The target is the 4'-phosphopantetheinyl transferase superfamily protein from Undibacterium, with this sequence: MCIDNQRGMVPTLFVNGRQIHVSISHASGVSCAALSLDTKIGVDLVDLNEISAEDDLLQTAKLFLSPSIATSLAHSNRHEFRFNFGVEWAKREASLKCLGLPIIEWTQNDPCLPNDMIVEFMSIGSRYVLAQARLHV
The starting binder is a nanobody, numbered here sequentially along its chain: QVQLQESGGGLVQAGGSLRLSCAASGTDYTFDTMGWYRQAPGKERELVAGIKILGRTNYADSVKSRFTISRDNAKNTVYLQMNSLKPEDTAVYYCAAEVEALDGVTYWGQGTQVTVSS

Folding the sequences together gives this model.
């Protein structure tokens, strides 16, 4: 088993010469990895404590998330905003990582749109949200 | 190719203020973390302030309450407002930007001189 984790490149894993898809994400105090034998995969871990309570993140949502998601977040009540934003952010980053892309602004030609992706999320305690994206096989 | 261009450095009297800017170009993506480091002659480069894309900040103890970092994600630009400047703030200030999705690649600017006279 070897891992080729070069700077500026998507990490790759080989077992018996066979490439296995891998995605890694780090947040303060927690790290995760996802492995897939047959499809590209992206994972993103969001620490909800990194989401500033004083910052209006609606402008950030308008830049990086779809218009429908940004509108939905604008209607979130104050008690749910941090969590809802964290979920959508984690999903966005996981989807981009699945395609080997860094953070880019959302546009009508978004690279995630033409792909048939399965995107799921879960909570880890009350502090973290983990999202995973993979291509439909 | 990613380029970080600092501006706003210069000569200022103690107690004065400067605002540094760093604009990223050569890319259609943005950065998980942007920040400022400084290096005075004969000293190691040290972190001054950092800001994550979702707004969380951190500061060196020596600049807390005097310096404020901010970023404009639409312009891919980070700012450092430096107030109540002291002679010991004299250094070359470097912009840094990090992309987590590309396994933590860090880009650096060429630096801008800040000189604080007494």
């Amino acid at each position: 088993m070897c891992i080729d984790n070069q700077r500026g490149m998507v990490p790759t894993l080989f077992v018996n010469g066979r490439q296995i898809h891998v995605s890694i994400s780090h947040a303060s105090g927690v790290s995760c990895a996802a492995l897939s034998l047959d499809t590209k995969i992206g994972v993103d871990l969001v620490d909800l404590n990194e989401i500033s309570a004083e910052d209006d993140l609606l402008q950030t949502a308008k830049l990086f998330l779809s218009p429908s998601i940004a509108t939905s977040l604008a209607h979130s009540n104050r008690h749910e905003f941090r969590f809802n934003f964290g979920v959508e952010w984690a999903k966005r980053e996981a989807s981009l990582k699945c395609l080997g892309l860094p953070i880019i602004e959302w546009t009508q030609n978004d690279p995630c749109l033409p792909n048939d992706m399965i995107v799921e999320f879960m909570s880890i305690g009350s502090r973290y949200v983990l999202a995973q994206a993979r291509l439909h096989v | 190719q990613v380029q970080l261009q600092e501006s706003g450095g210069g000569l200022v009297q103690a107690g004065g203020s400067l605002r540094l800017s760093c604009a990223a170009s050569g890319t259609d993506y943005t950065f998980d973390t942007m920040g400022w480091y400084r290096q005075a002659p004969g000293k190691e480069r040290e972190l001054v302030a950092g800001i994550k894309i979702l707004g969380r900040t951190n500061y060196a103890d020596s600049v807390k309450s005097r310096f404020t970092i901010s970023r404009d994600n639409a312009k891919n630009t980070v700012y450092l407002q430096m107030n109540s400047l002291k002679p010991e703030d004299t250094a070359v200030y470097y912009c840094a930007a990090e992309v987590e999705a590309l396994d933590g690649v860090t880009y650096w600017g060429q630096g801008t001189q800040v000189t604080v006279s007494s």
Every structure here is modelled, and every verdict on binding comes from a computer's scoring of those modelled interfaces, not from a measurement.

## Step 1: D32→P

The first mutation was D32→P, in CDR1 of the nanobody, and its predicted affinity flag read down against the starting design. In the starting model, D32 sat near the target's E93, two negative charges side by side. Proline removed that clash but made no steady contact of its own. Nearby, the binder's T30 lost its packing against the target's I103, and A101 let go of P102. L54 did gain a backbone hydrogen bond with S52. My inference is that the lost nonpolar contacts cost more than the relieved repulsion gave back. The starting design remained the current lead.

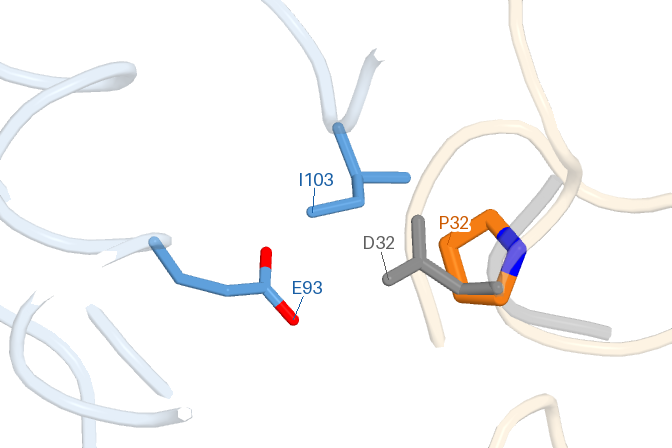
D32→P in close-up, with the old side chain in gray, the new one in orange and the target's E93 and I103 in blue. In every panel, a dashed line is a polar contact in that particular model; some don't hold up in repeat predictions, and the text doesn't count them.

## Step 2: R56→G with A101→V

Two mutations came together here: R56→G in CDR2 and A101→V in CDR3. Relative to the current lead, the pair probably bound better, by the model's estimate. R56 had lain against the target's E50; G56 had no side chain to offer, but its backbone formed a hydrogen bond with the backbone of E50. A101 had touched only P102, while V101 reached K97, G100, L101 and P102. The binder's L54 also picked up backbone hydrogen bonds to S52. Valine's extra nonpolar bulk probably suited that patch, though nothing here separates its share from glycine's. Both mutations were carried forward, and this became the current lead.

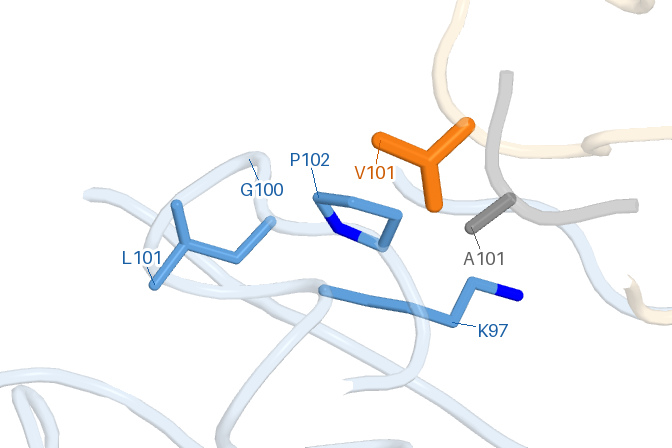
A101→V in close-up, with the target's K97, G100, L101 and P102.

## Step 3: E98→R with V101→I

Next came another CDR3 pair, E98→R and V101→I, and the computed log had this binder likely on par with the current lead. Position 98 made no steady contact with the target as glutamate, and none as arginine. At 101, isoleucine kept K97 and P102, gave up G100 and L101, and gained V10. The binder's D103 also formed a hydrogen bond to N5. The likeliest reading is that one nonpolar side chain did much the same work as another, with contacts traded rather than added. The current lead stayed as it was.

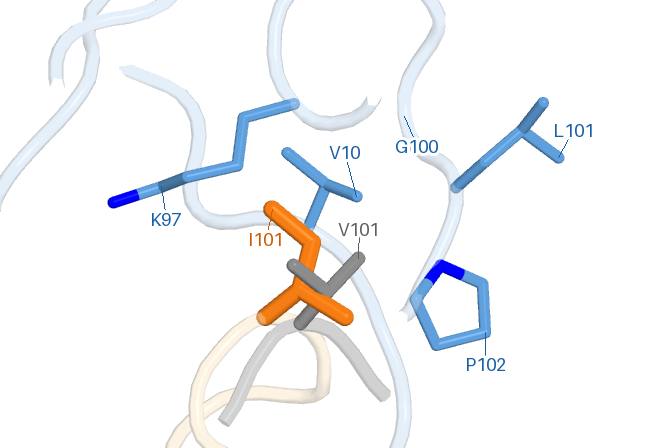
V101→I in close-up, with the target's V10, K97, G100, L101 and P102.

## Step 4: Y29→D with T30→A

This step put two mutations into CDR1, Y29→D and T30→A. Swap them in, and the binder ended up, in the prediction, binding just like the current lead. D29 still rested against the target's P102, as Y29 had. A30 kept everything T30 had: contact with F64 and I103, and a backbone-to-backbone hydrogen bond with I103. That unchanged set of contacts fits an unchanged verdict. But because the two moved together, we can't say that either is harmless alone. Neither was kept.

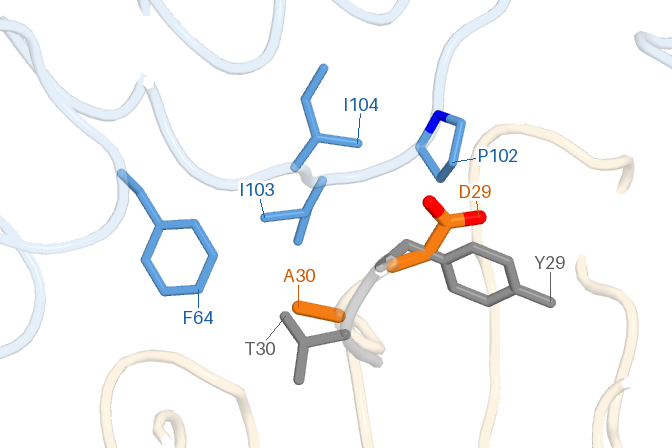
Y29→D and T30→A in close-up, with the target's F64, P102, I103 and I104.

## Step 5: L54→D

L54→D, a single mutation in CDR2, sent the predicted affinity flag down, and a long way down. In the current lead, L54 nestled against the target's F85 and W89 while its backbone hydrogen-bonded to S52. For D54 the model gave no placement it could trust, so there are no new contacts to compare. Even so, the chemistry suggests a reason: aspartate puts a negative charge where a greasy side chain had been facing two aromatic rings. The current lead kept its leucine.

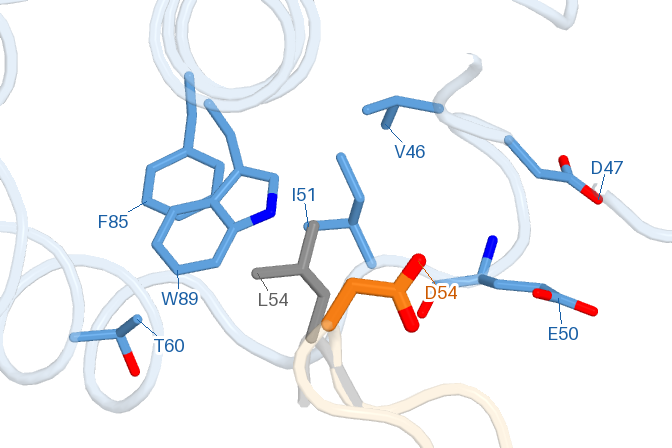
L54→D laid onto the earlier design's pose, with the target's F85 and W89 among the residues drawn.

## Step 6: Y29→E

Back to CDR1, with Y29→E on its own. Relative to the current lead, it probably bound far worse, according to the model. E29 still touched P102, just as the tyrosine had. The losses were next door: T30 no longer packed against I103, and V101 lost G100. Those losses may be part of the story, but they look small for so large a drop. Remember that aspartate at this same position, paired with A30, came out level. The contacts don't settle why the two acids differed. Y29 stayed.

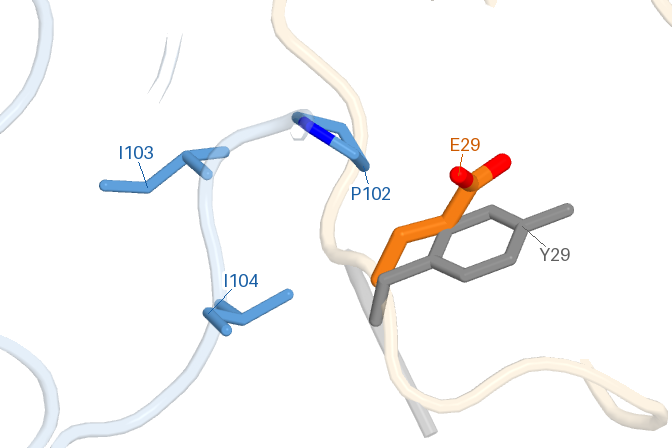
Y29→E in close-up, with the target's P102, I103 and I104.

## Step 7: D32→I

Position 32 in CDR1 came up again, this time as D32→I, and the computed log read: binder likely much looser than the current lead. Once more the like charge near E93 was gone, and once more that didn't rescue the design. I32 made only slight contact with E93, and T30 again lost its hold on I103. The proline variant had lost that same contact, so it may be that D32 helps the loop keep T30 in place. That is an inference, not something the model shows directly. D32 stayed.

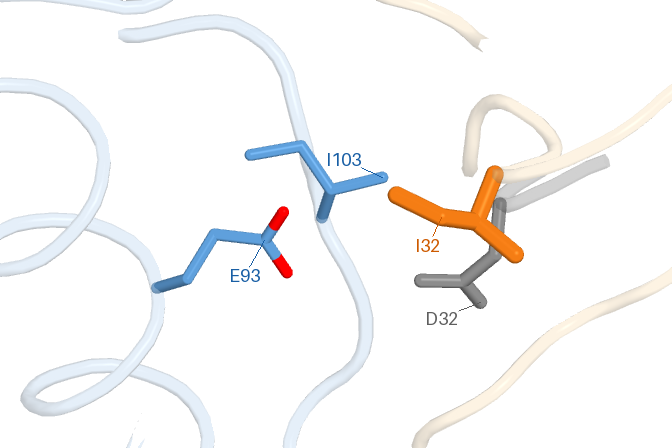
D32→I in close-up, with the target's E93 and I103.

## Step 8: E98→A

Now E98→A, in CDR3. Swap it in, and the binder was expected to end up binding just like the current lead. E98 had made no steady contact with the target, and A98 managed only a glancing one with I3. A side chain that does little at the interface can probably be trimmed at little cost, and arginine here, though tested alongside I101, told a similar story. The lead was unchanged.

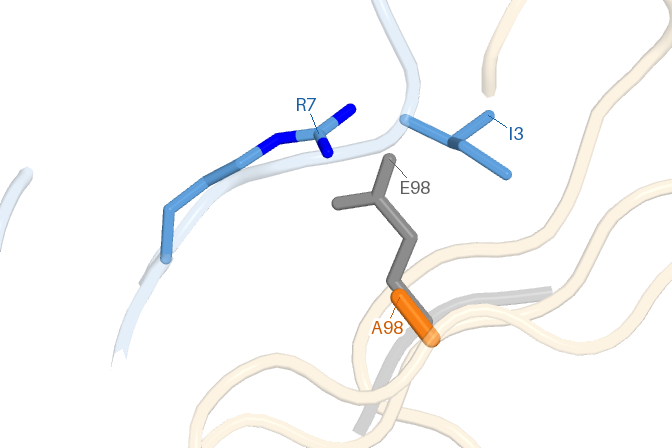
E98→A in close-up, with the target's I3 and R7.

## Step 9: G55→K

G55→K placed a long, positively charged side chain in CDR2, and the predicted affinity flag read down. G55 had only brushed the target's E50 and S52. K55 formed a salt bridge with the target's D56, which sounds like a gain. No lost contact turned up to account for the poorer verdict, so I'll leave it unexplained. What it does show is that a new salt bridge doesn't guarantee a better prediction. The glycine stayed.

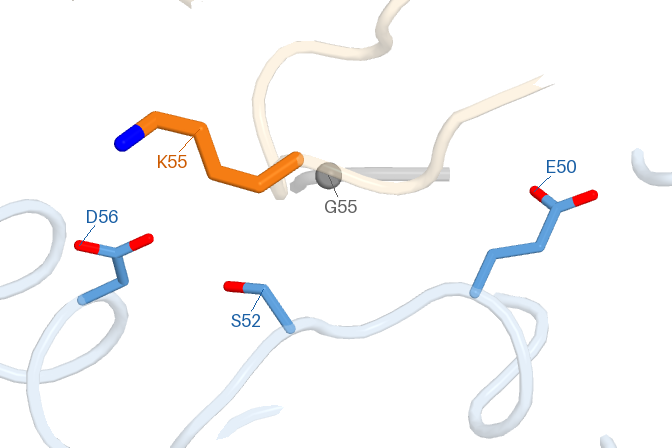
G55→K in close-up, with the target's E50, S52 and D56.

## Step 10: T30→S

T30→S is a small change in CDR1: one methyl group gone, the hydroxyl kept. Relative to the current lead, it probably bound better, in the model's view. Yet the contacts looked identical before and after: F64 and I103 on the target, plus the backbone hydrogen bond with I103. So the contact list can't tell us where the improvement came from. S30 was carried forward into a new current lead.

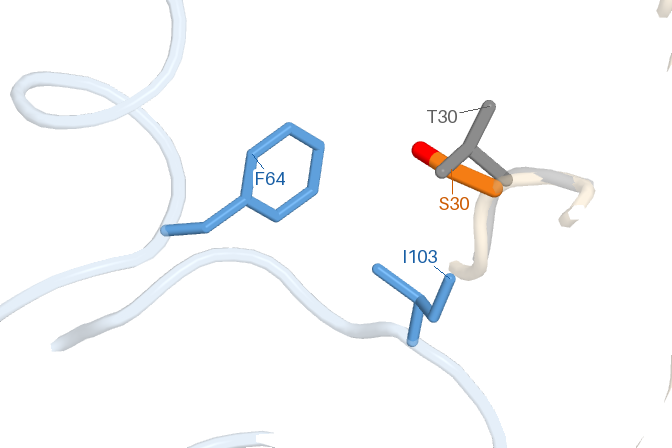
T30→S in close-up, with the target's F64 and I103.

## Step 11: L102→W

L102→W, in CDR3, came next, and the computed log had the binder likely tighter than the current lead. L102 had packed against G8 and shared a backbone hydrogen bond with it. W102 kept the packing on G8, though not that hydrogen bond, and spread onto M9 and P102. Its side chain also hydrogen-bonded to the backbone of G100. Elsewhere, the binder's D32 now touched I103, and E100 bonded to the backbone of H26. Tryptophan's large aromatic surface probably explains much of the gain. W102 was carried forward, making another new lead.

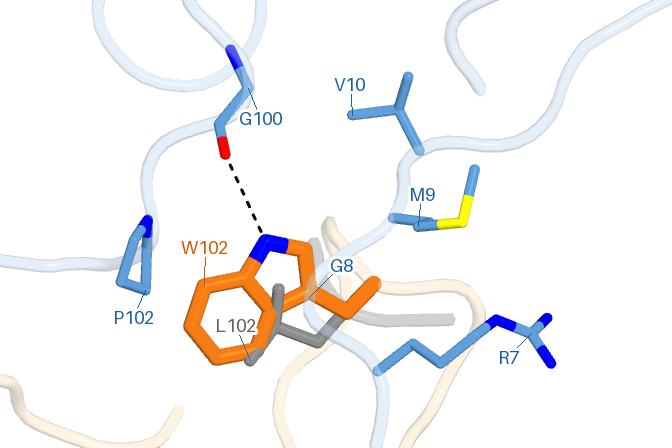
L102→W in close-up, with the target's G8, M9, G100 and P102 among the residues drawn.

## Step 12: L54→P

Position 54 in CDR2 returned as L54→P. Swap it in, and the binder ended up a weaker one, by prediction. By now L54 was packing against I51, F85 and W89, with its backbone hydrogen-bonded to S52. P54 kept the two aromatics but lost I51 and the hydrogen bonds. The binder's N73 also exchanged a hydrogen bond to T60 for packing on F64. Proline is nonpolar too, so the lost hydrogen bonds are a likely part of the cost. Leucine stayed.

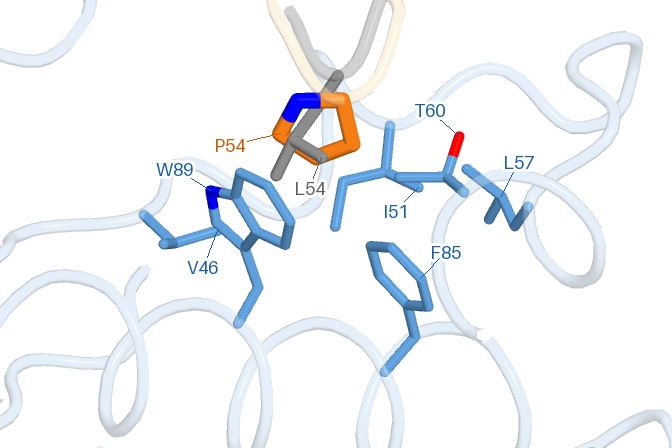
L54→P in close-up, with the target's I51, F85 and W89 among the residues drawn.

## Step 13: V105→R

For V105→R, in CDR3, the predicted affinity flag read flat. V105 had made only slight contact with the target's R7. R105 grazed R7 and G8, and no more. Arginine brought length and charge, but found no firm partner, which probably explains the level result. The current lead kept V105.

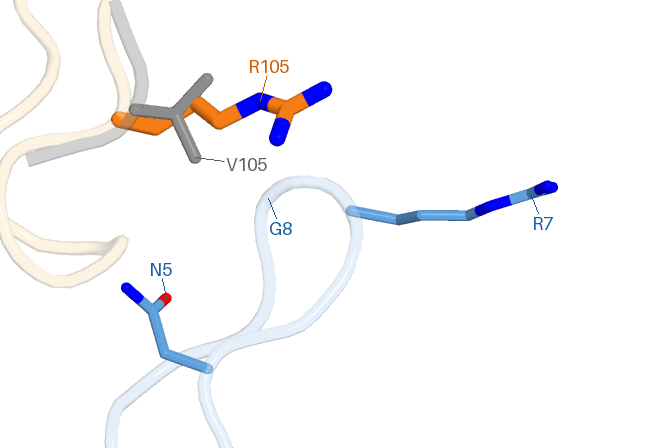
V105→R in close-up, with the target's N5, R7 and G8.

## Step 14: S30→R

S30→R tested a much larger side chain in CDR1. Relative to the current lead, it probably bound about the same, on the model's reckoning. R30 kept F64, I103 and the backbone hydrogen bond, and added a salt bridge with the target's E105. Against that, D32 lost I103, I53 lost F64, and N73 swapped its hydrogen bond to T60 for packing on F64. Y107 gained N5. The gains and losses may simply have cancelled. S30 stayed.

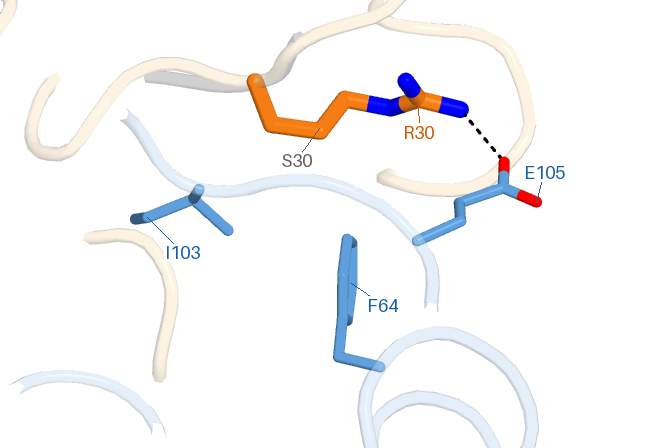
S30→R in close-up, with the target's F64, I103 and E105.

## Step 15: G104→Y with V105→I

This pair sat in CDR3: G104→Y and V105→I. The computed log put the binder likely on par with the current lead. G104 had no steady contact; Y104 packed on H26 and hydrogen-bonded to its backbone. I105 lost even the slight touch on R7. The binder's E100, meanwhile, moved its hydrogen bond from H26 to S25, and L54 gained L57. Y104 may largely have replaced a bond E100 was already making. Neither mutation was kept.

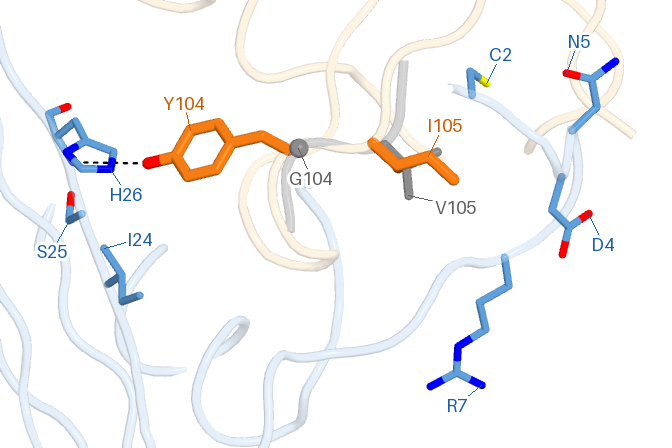
G104→Y and V105→I in close-up, with the target's S25 and H26 among the residues drawn.

## Where the design ended up

The overall best was the lead from step 11, carrying R56→G, A101→V, T30→S and L102→W. It was predicted to bind far better than the starting design, and its modelled interface was a confident one: QVQLQESGGGLVQAGGSLRLSCAASGTDYSFDTMGWYRQAPGKERELVAGIKILGGTNYADSVKSRFTISRDNAKNTVYLQMNSLKPEDTAVYYCAAEVEVWDGVTYWGQGTQVTVSS

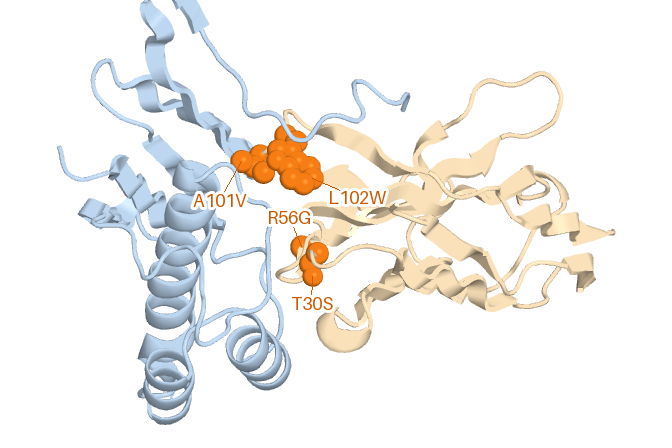
The whole final complex, with the target in pale blue, the binder in pale orange and the side chains that differ from the start as orange spheres.

## What this target wants from a binder

The predictions favor a nonpolar core. At position 54, leucine should face F85 and W89 while its backbone bonds to S52; a charge there looked very costly, and proline costly too. I53 and A74 also make nonpolar contacts, on F64, W89 and I103 and on L63, but were never varied.

In CDR3, the predictions favor a broad aromatic at 102, where tryptophan improved the design by itself. Position 101 appears to want a medium nonpolar side chain. Valine arrived with G56, so its own credit is uncertain, and isoleucine came out level alongside R98.

In CDR1, position 30 favors a small side chain: serine beat threonine, while arginine only matched serine despite its salt bridge. Keep D32, since both nonpolar replacements looked worse even though it sits near E93. Keep Y29 as well, with some doubt: glutamate looked far worse, but aspartate paired with A30 came out level.

Avoid lysine at 55, and don't count on added charge alone to help. Positions 98 and 105 look tolerant, and 104 may be, though it was only tried together with I105.